# Reading a minibinder's interface with Stage III sporulation protein AH

I'd like to begin with a cysteine. It sat on a strand of our target, Stage III sporulation protein AH from Eubacteriales, and the starting binder met it twice over, with a strand against its backbone and a helix alongside. That binder was a 94-residue miniprotein.

The target sequence: MFIRTNPKGEVYRDLIDLAFEICDTFILVVRNDISTTENVDYVLEKLNPSLKEVKKQFQWASIIVCSDISASVYYYHTDDNAKKILKESANSLHQWVQPNLPEDLSFIKNNELWLSNTAHEYESYILTDDSEEILKIWNIKGLDIQFS

The starting binder: DSNMRAEVYLRKKINGNIYKIKSFFTKKGDVWSLEAYFYFRGKLTDDDYDDMLDDLLDEVDDSDLSDDDKEDLKDLLVEMIEKFKERADEYFSQ

Predicted structure:
Amino acid sequence: MFIRTNPKGEVYRDLIDLAFEICDTFILVVRNDISTTENVDYVLEKLNPSLKEVKKQFQWASIIVCSDISASVYYYHTDDNAKKILKESANSLHQWVQPNLPEDLSFIKNNELWLSNTAHEYESYILTDDSEEILKIWNIKGLDIQFS
Amino acid sequence: DSNMRAEVYLRKKINGNIYKIKSFFTKKGDVWSLEAYFYFRGKLTDDDYDDMLDDLLDEVDDSDLSDDDKEDLKDLLVEMIEKFKERADEYFSQ
């Protein structure tokens, strides 16, 4: 399912709620070759109680990097603390880009990518064939989805 | 100590999906290096990767670079495509 327009405001918050209901993990990425503001450090500190692990990787979401500089991929529990912080730190899904925020907020269910958000390219899609999840996605008012 | 830079972008529709490659070249002294990003939607065939590589090589050949610089960039693009294939295969083989 392709997300056609940037989920914003209440649509963004409703999408975060659903992703936290369905998924067990989300990621945020710090691309180590790109600058960051202090707000990146602030957001990561606020999320630290929800942190599972940090890995240096050359791949996340729908992107592969050919570079000598890996990215730091932060894996988080989809807990109530993290949900509050994600809703407070941004007003839209594609806002998760450096330098002001960590990049490419994406969601994982059982070690499988559920929401792929290449925010720095303005591209997002949901990876599910579960009919109950598809119905819940459809019921998010204002979410602009292409189902093909 | 002077640095040269070049960029090669590819945007290609394959089976209804958009794939993108952004390649950034930097020359320091006589040595070129490459930083590149592949934006993918699904598994590609070897033929699909060959088609993307051919388009990138054509872009380099059409440039105003010297013949030596073109050969250096093309060698880096061949290595880049092999890395993308390798990392994509690892991702999809889970």

Every structure here was generated by a model, and every effect on binding was predicted from those structures, never measured.

Our cysteine was the target's C66. Binder residues A36, F38 and F40, in strand 3 and the following loop, made backbone hydrogen bonds to the target's C66, I64 and S62, respectively. The binder's helix 2 lay against the same stretch, while its K20 and K22 formed salt bridges with a nearby pair of target glutamates.

At each step, a script introduced one mutation into the parent sequence, meaning the best design up to that point.

## Step 1: R41Q

We began in the binder's loop after strand 3, where R41 rested against the target's Y125. In the prediction, R41Q seemed to leave affinity about intact.

The glutamine kept that contact and formed a hydrogen bond to the tyrosine, so a positive charge was apparently dispensable here. With no clear gain, the parent sequence stayed as it was.

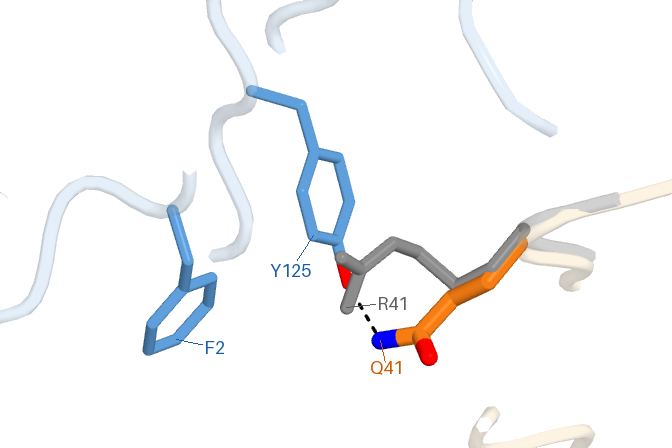
R41Q near the target's Y125 and F2, with the old side chain in gray, the new one in orange and target residues in blue. Here and below, any dashes link polar atoms that lie close in one sampled model; a bond that most other predictions lack is treated as absent in the text.

## Step 2: E71K

Next came E71, in the binder's helix 2, which had no consistent contact with the target. Within the binder, the E71K change did not appreciably alter predicted affinity.

The lysine did not engage the target either, and the charge reversal was probably too remote to matter. It was not kept.

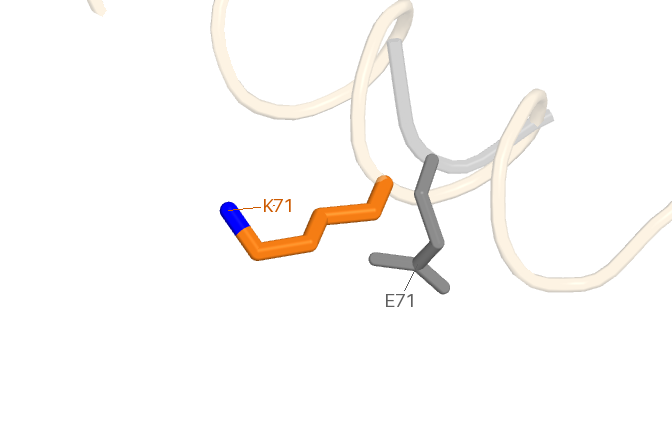
E71K, with no target residue near enough to be drawn.

## Step 3: N17E

N17, in strand 2 of the binder, also lacked a regular partner on the target. If N17E was engineered into this binder, the model said, the target would find it a tighter partner.

Yet the glutamate made no lasting contact of its own, so the contacts did not explain the gain. N17E entered the parent sequence.

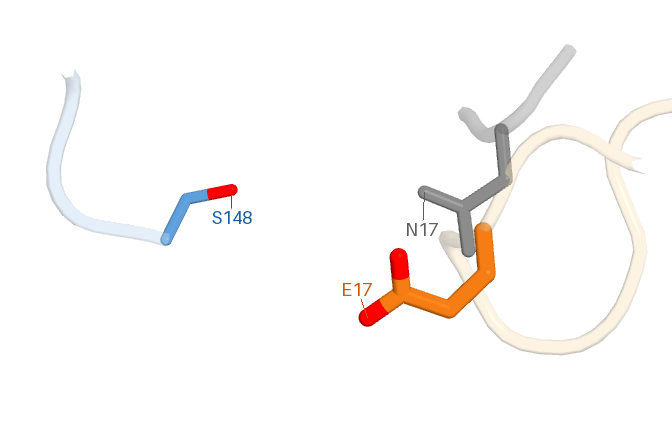
N17E, shown with the target's S148.

## Step 4: A36V

Now to the paired strands, where the binder's A36 hydrogen-bonded through its backbone to the target's C66. In this model, A36V appeared to leave the binder worse at binding the target.

The backbone bond survived, but the surroundings shifted. The binder's F38 traded its packing against the target's I64 for C66, and the binder's F84 lost touch with C66. Further along, the binder's R87 gained a hydrogen bond to the backbone of the target's S67, and the binder's Y91 reached the target's W60.

Valine usually suits a strand, but here its branched side chain may have crowded the neighbouring rings. Alanine stayed.

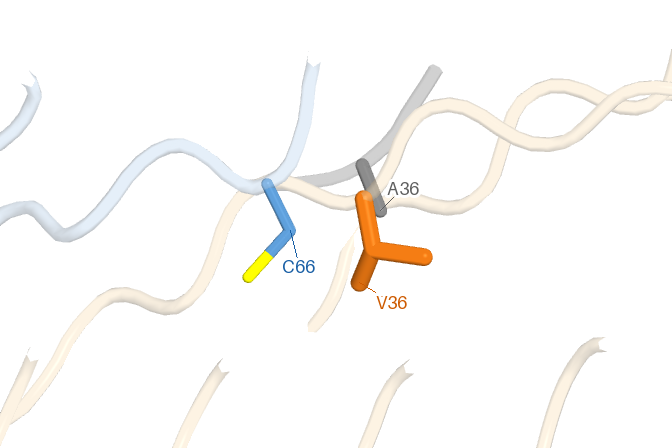
A36V beside the target's C66.

## Step 5: R41K

In the current parent sequence, the binder's R41 both leaned on the target's Y125 and hydrogen-bonded to it. R41K seemed to diminish the computed affinity.

Lysine preserved the charge and the packing, but not the hydrogen bond. Remember that uncharged glutamine had made that bond and held its own. A flat, polar end group suited to the tyrosine therefore seemed to matter more than charge, and arginine remained.

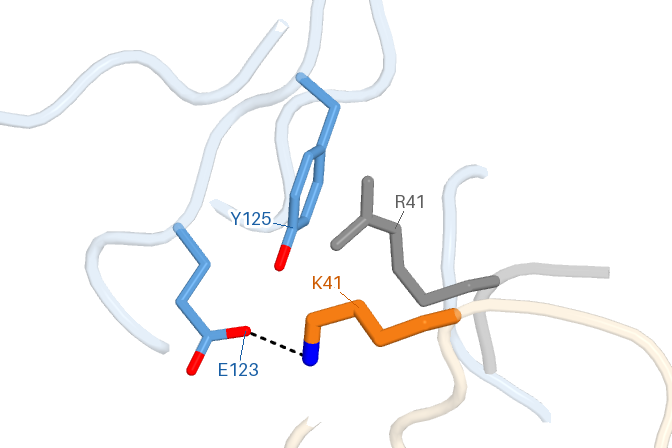
R41K with the target's E123 and Y125.

## Step 6: A88P

A88, in the binder's helix 2, only grazed the target's I64. The A88P change sharply decreased the binder's predicted affinity for the target.

The proline had no dependable target contact, and the whole binder docked differently. Proline lacks the backbone NH that a helix needs for its hydrogen bonds, so it probably distorted the helix facing the target. The mutation was dropped.

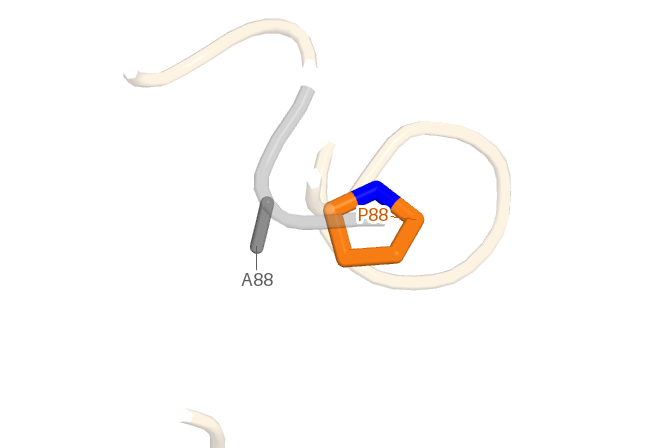
A88P, with the old binder laid onto the new pose and no target residue close enough to draw.

## Step 7: Y91F

About a turn further along that helix, the binder's Y91 lay against the target's Q59. With Y91F engineered into the binder, the target was expected to find it a looser partner.

Phenylalanine still touched Q59, so the contacts offered no clear explanation. The only chemical difference was the missing hydroxyl, which may have suited this fairly polar edge of the site. Tyrosine was retained.

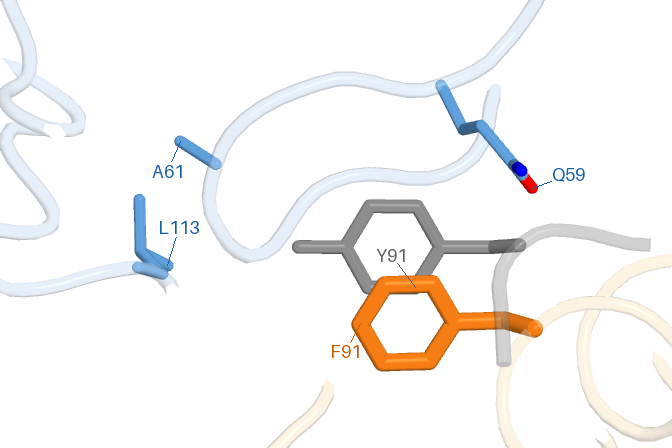
Y91F with the target's Q59, A61 and L113.

## Step 8: K20I

From strand 2, the binder's K20 formed salt bridges with the target's E121 and E123. In the model, K20I appeared to make the binder worse at binding its target.

Isoleucine lost both bridges and merely brushed E123. Elsewhere, the binder's K83 gained a salt bridge to the target's D68, and the binder's R87 gained hydrogen bonds to the target's Q59 and S67. These apparently could not make up for replacing a positive charge with a hydrocarbon beside two carboxylates. The parent sequence kept its lysine.

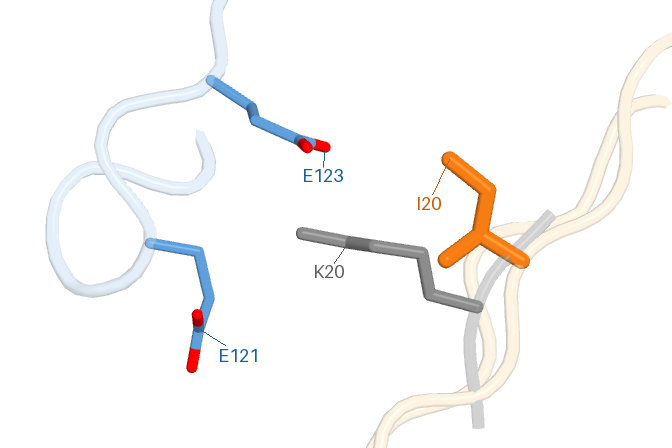
K20I facing the target's E121 and E123.

## Step 9: R87K

R87, in the binder's helix 2, contacted the target's F58 and I64 and hydrogen-bonded to the backbone of V65. R87K seemed to enhance the modelled affinity.

You might not have guessed that from the contacts, because lysine kept only the one with I64. Perhaps its slimmer side chain fitted more easily between the helix and the target strand, though that was only an inference. R87K joined N17E in the parent sequence.

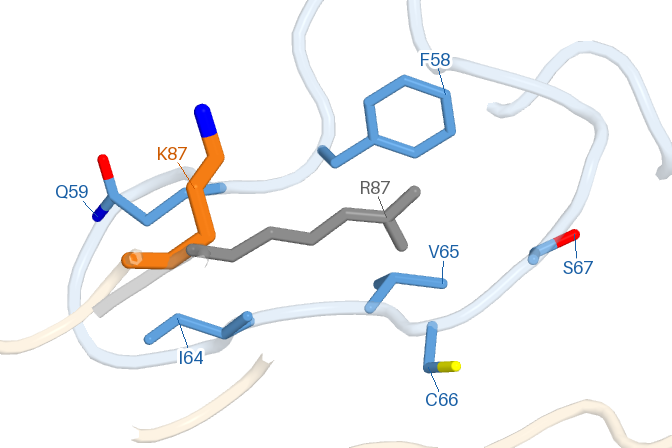
R87K among the target's F58, Q59, I64, V65, C66 and S67.

## Step 10: M80Y

That brought us back to the target's C66, against which M80 of the binder's helix 2 nestled. Within the binder, the M80Y change greatly decreased its computed affinity for the target.

Tyrosine still touched the cysteine, so no lost contact accounted for the result. Methionine is flexible and can mould itself to a tight space, whereas a rigid ring with a polar tip probably fitted poorly. Methionine stayed.

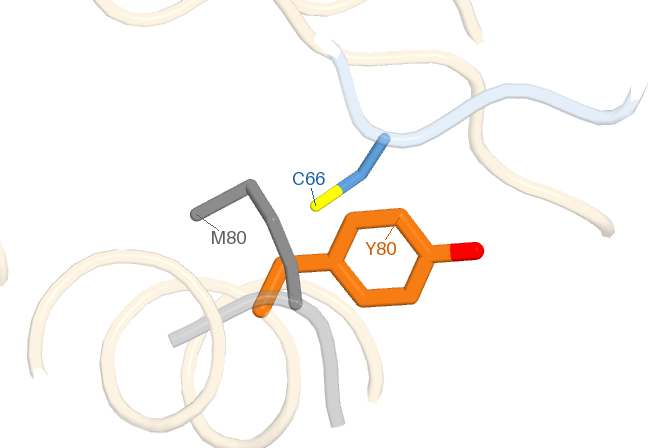
M80Y next to the target's C66.

## Step 11: E35L

In strand 3, the binder's E35 lay against the target's S67, with its negative charge close to that of the target's D33. Given E35L, the target was predicted to find this binder a tighter partner.

Leucine maintained the contact with S67 and removed the pairing of like charges. Relief of that repulsion was the likeliest reason, although leucine's greater hydrophobicity may also have helped. The parent sequence now carried N17E, E35L and R87K.

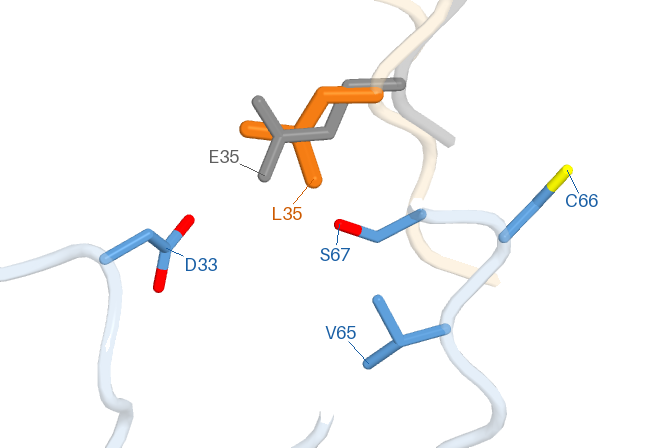
E35L with the target's D33, V65, C66 and S67.

## Step 12: Y19N

Y19, in the binder's strand 2, made no persistent contact with the target. In this model, Y19N appeared to leave the binder far worse at binding.

The variant could not be placed on the target with any confidence. Interface contacts did not explain this, but the tyrosine may have supported the binder's own fold, which a small polar residue with little taste for strands could weaken. The mutation was discarded.

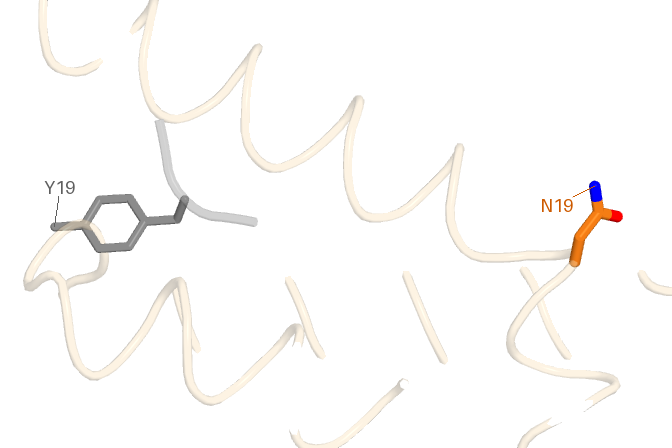
Y19N, with the variant laid onto the earlier design's pose and no target residue within drawing range.

## Step 13: F38L

In the middle of strand 3, the binder's F38 engaged the target's I64 through both a backbone hydrogen bond and close packing. F38L seemed to diminish predicted affinity severely.

Again, the model found no trustworthy arrangement of the complex. Leucine is hydrophobic and has the same backbone groups, which suggested that the ring's size and shape mattered, whether for covering I64 or for bracing the binder itself. Phenylalanine remained.

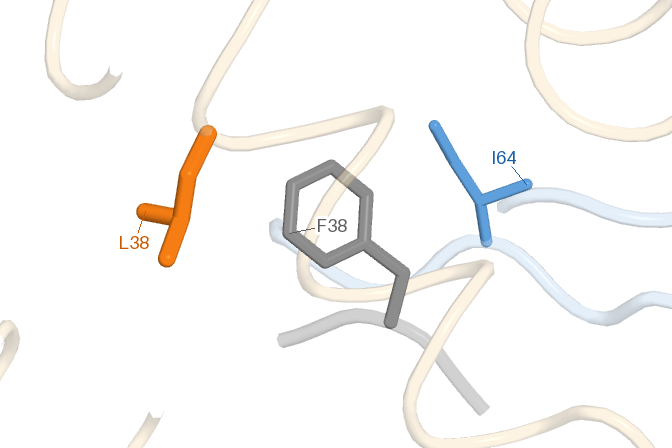
F38L and the target's I64, with the variant laid onto the earlier design's pose.

## Step 14: K87R

The binder's K87 rested on the target's I64, and this mutation restored the original arginine, now with E35L present. The K87R change decreased the binder's modelled affinity for the target.

Arginine regained its contact with the target's F58 and its hydrogen bond to the backbone of V65. So in two backgrounds, the predictions preferred the residue that touched less, possibly because arginine's bulkier head came at a cost in fit. Lysine was kept.

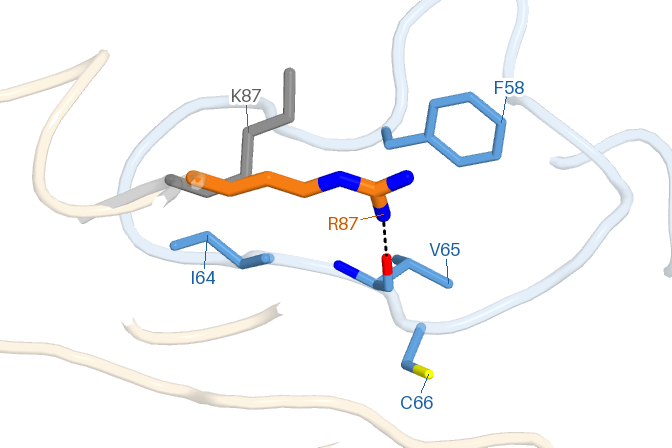
K87R with the target's F58, I64, V65 and C66.

## Step 15: Y37I

In the parent sequence, Y37 of the binder's strand 3 lay against the target's R31 and V65 and hydrogen-bonded to R31. If Y37I was built into this binder, the target was expected to find it a looser partner.

Isoleucine contacted the target's I63 and V65 but lost R31 altogether. Tyrosine probably suited this spot because its ring could cover the hydrophobic strand while its hydroxyl reached a polar neighbour. It stayed in place.

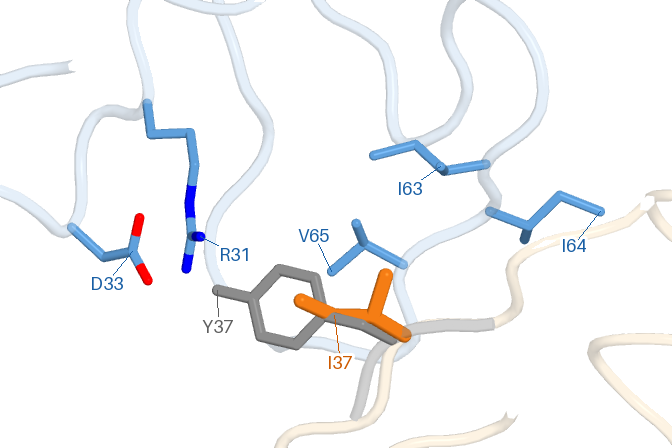
Y37I with the target's R31, D33, I63, I64 and V65.

## Step 16: R41V

We returned to the binder's R41, still packed against and hydrogen-bonded to the target's Y125. In this model, R41V appeared to leave the binder much worse at binding the target.

Valine touched Y125 but could not hydrogen-bond through its side chain, and a new bond from the binder's Y37 to the target's D33 did not compensate. Alongside glutamine and lysine, this suggested a preference for a long, polar side chain that bonded to the tyrosine. Arginine was retained.

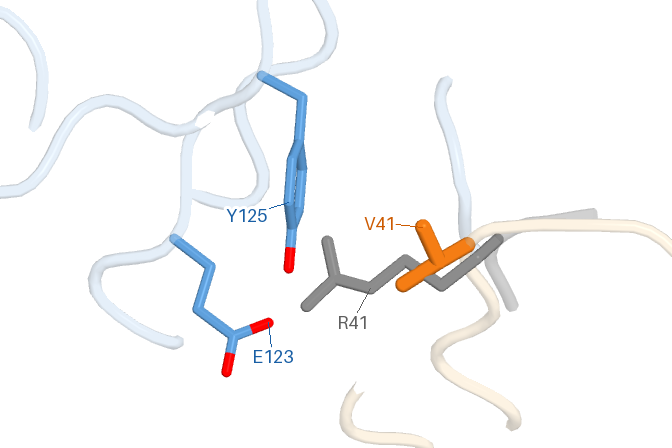
R41V with the target's E123 and Y125.

## Step 17: Y91K

In this parent sequence, the binder's Y91 made only glancing contact with the target's Q59, A61 and L113. Y91K seemed to diminish the computed affinity substantially.

Lysine kept just a faint touch on A61, and the loss of such light contacts hardly explained so large an effect. Since phenylalanine had cost less, the ring may have helped to seat the end of the helix, with the hydroxyl adding something further. The mutation was not adopted.

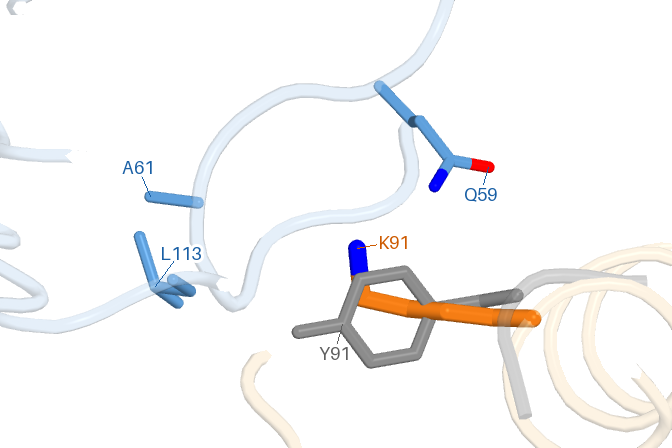
Y91K with the target's Q59, A61 and L113.

## Where we ended up

The best design carried N17E, E35L and R87K. It was predicted to bind far better than the starting binder, and its interface was modelled with confidence.

Its sequence: DSNMRAEVYLRKKINGEIYKIKSFFTKKGDVWSLLAYFYFRGKLTDDDYDDMLDDLLDEVDDSDLSDDDKEDLKDLLVEMIEKFKEKADEYFSQ

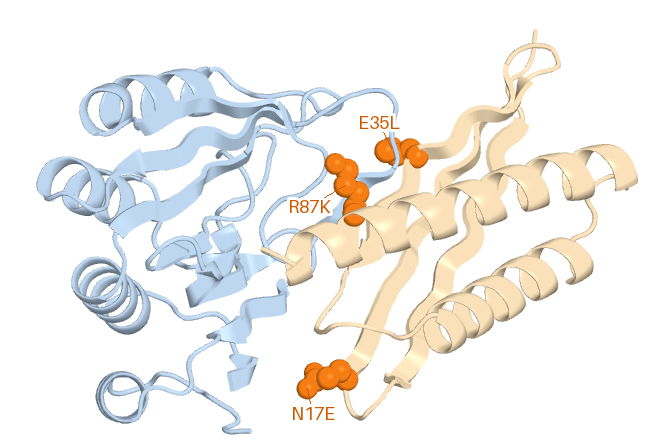
The whole final complex, with the target in pale blue, the binder in pale orange and the side chains that differ from the start as orange spheres.

So what did this target want? The predictions favored a binder strand paired with the target's S62 to C66 through the backbones of binder positions 36, 38 and 40. They preferred a small alanine at 36 and phenylalanine at 38, with flexible M80 against the target's C66 and lysine rather than arginine at 87. The binder's K22, Y39, F40 and F84 also carried the interface, though none was mutated.

Around that core, they favored a positive charge at binder position 20 for the target's glutamates, uncharged leucine at 35 near the target's D33, tyrosine at 37 for the target's R31, and arginine or glutamine at 41 for the target's Y125. Glutamate at 17 and tyrosines at 19 and 91 were preferred too, despite little or no direct contact.

What the predictions disfavored was extra bulk around the target's C66, an acid beside its D33, proline in the binder's contacting helix, and the loss of aromatic rings, even those that seemed to touch very little.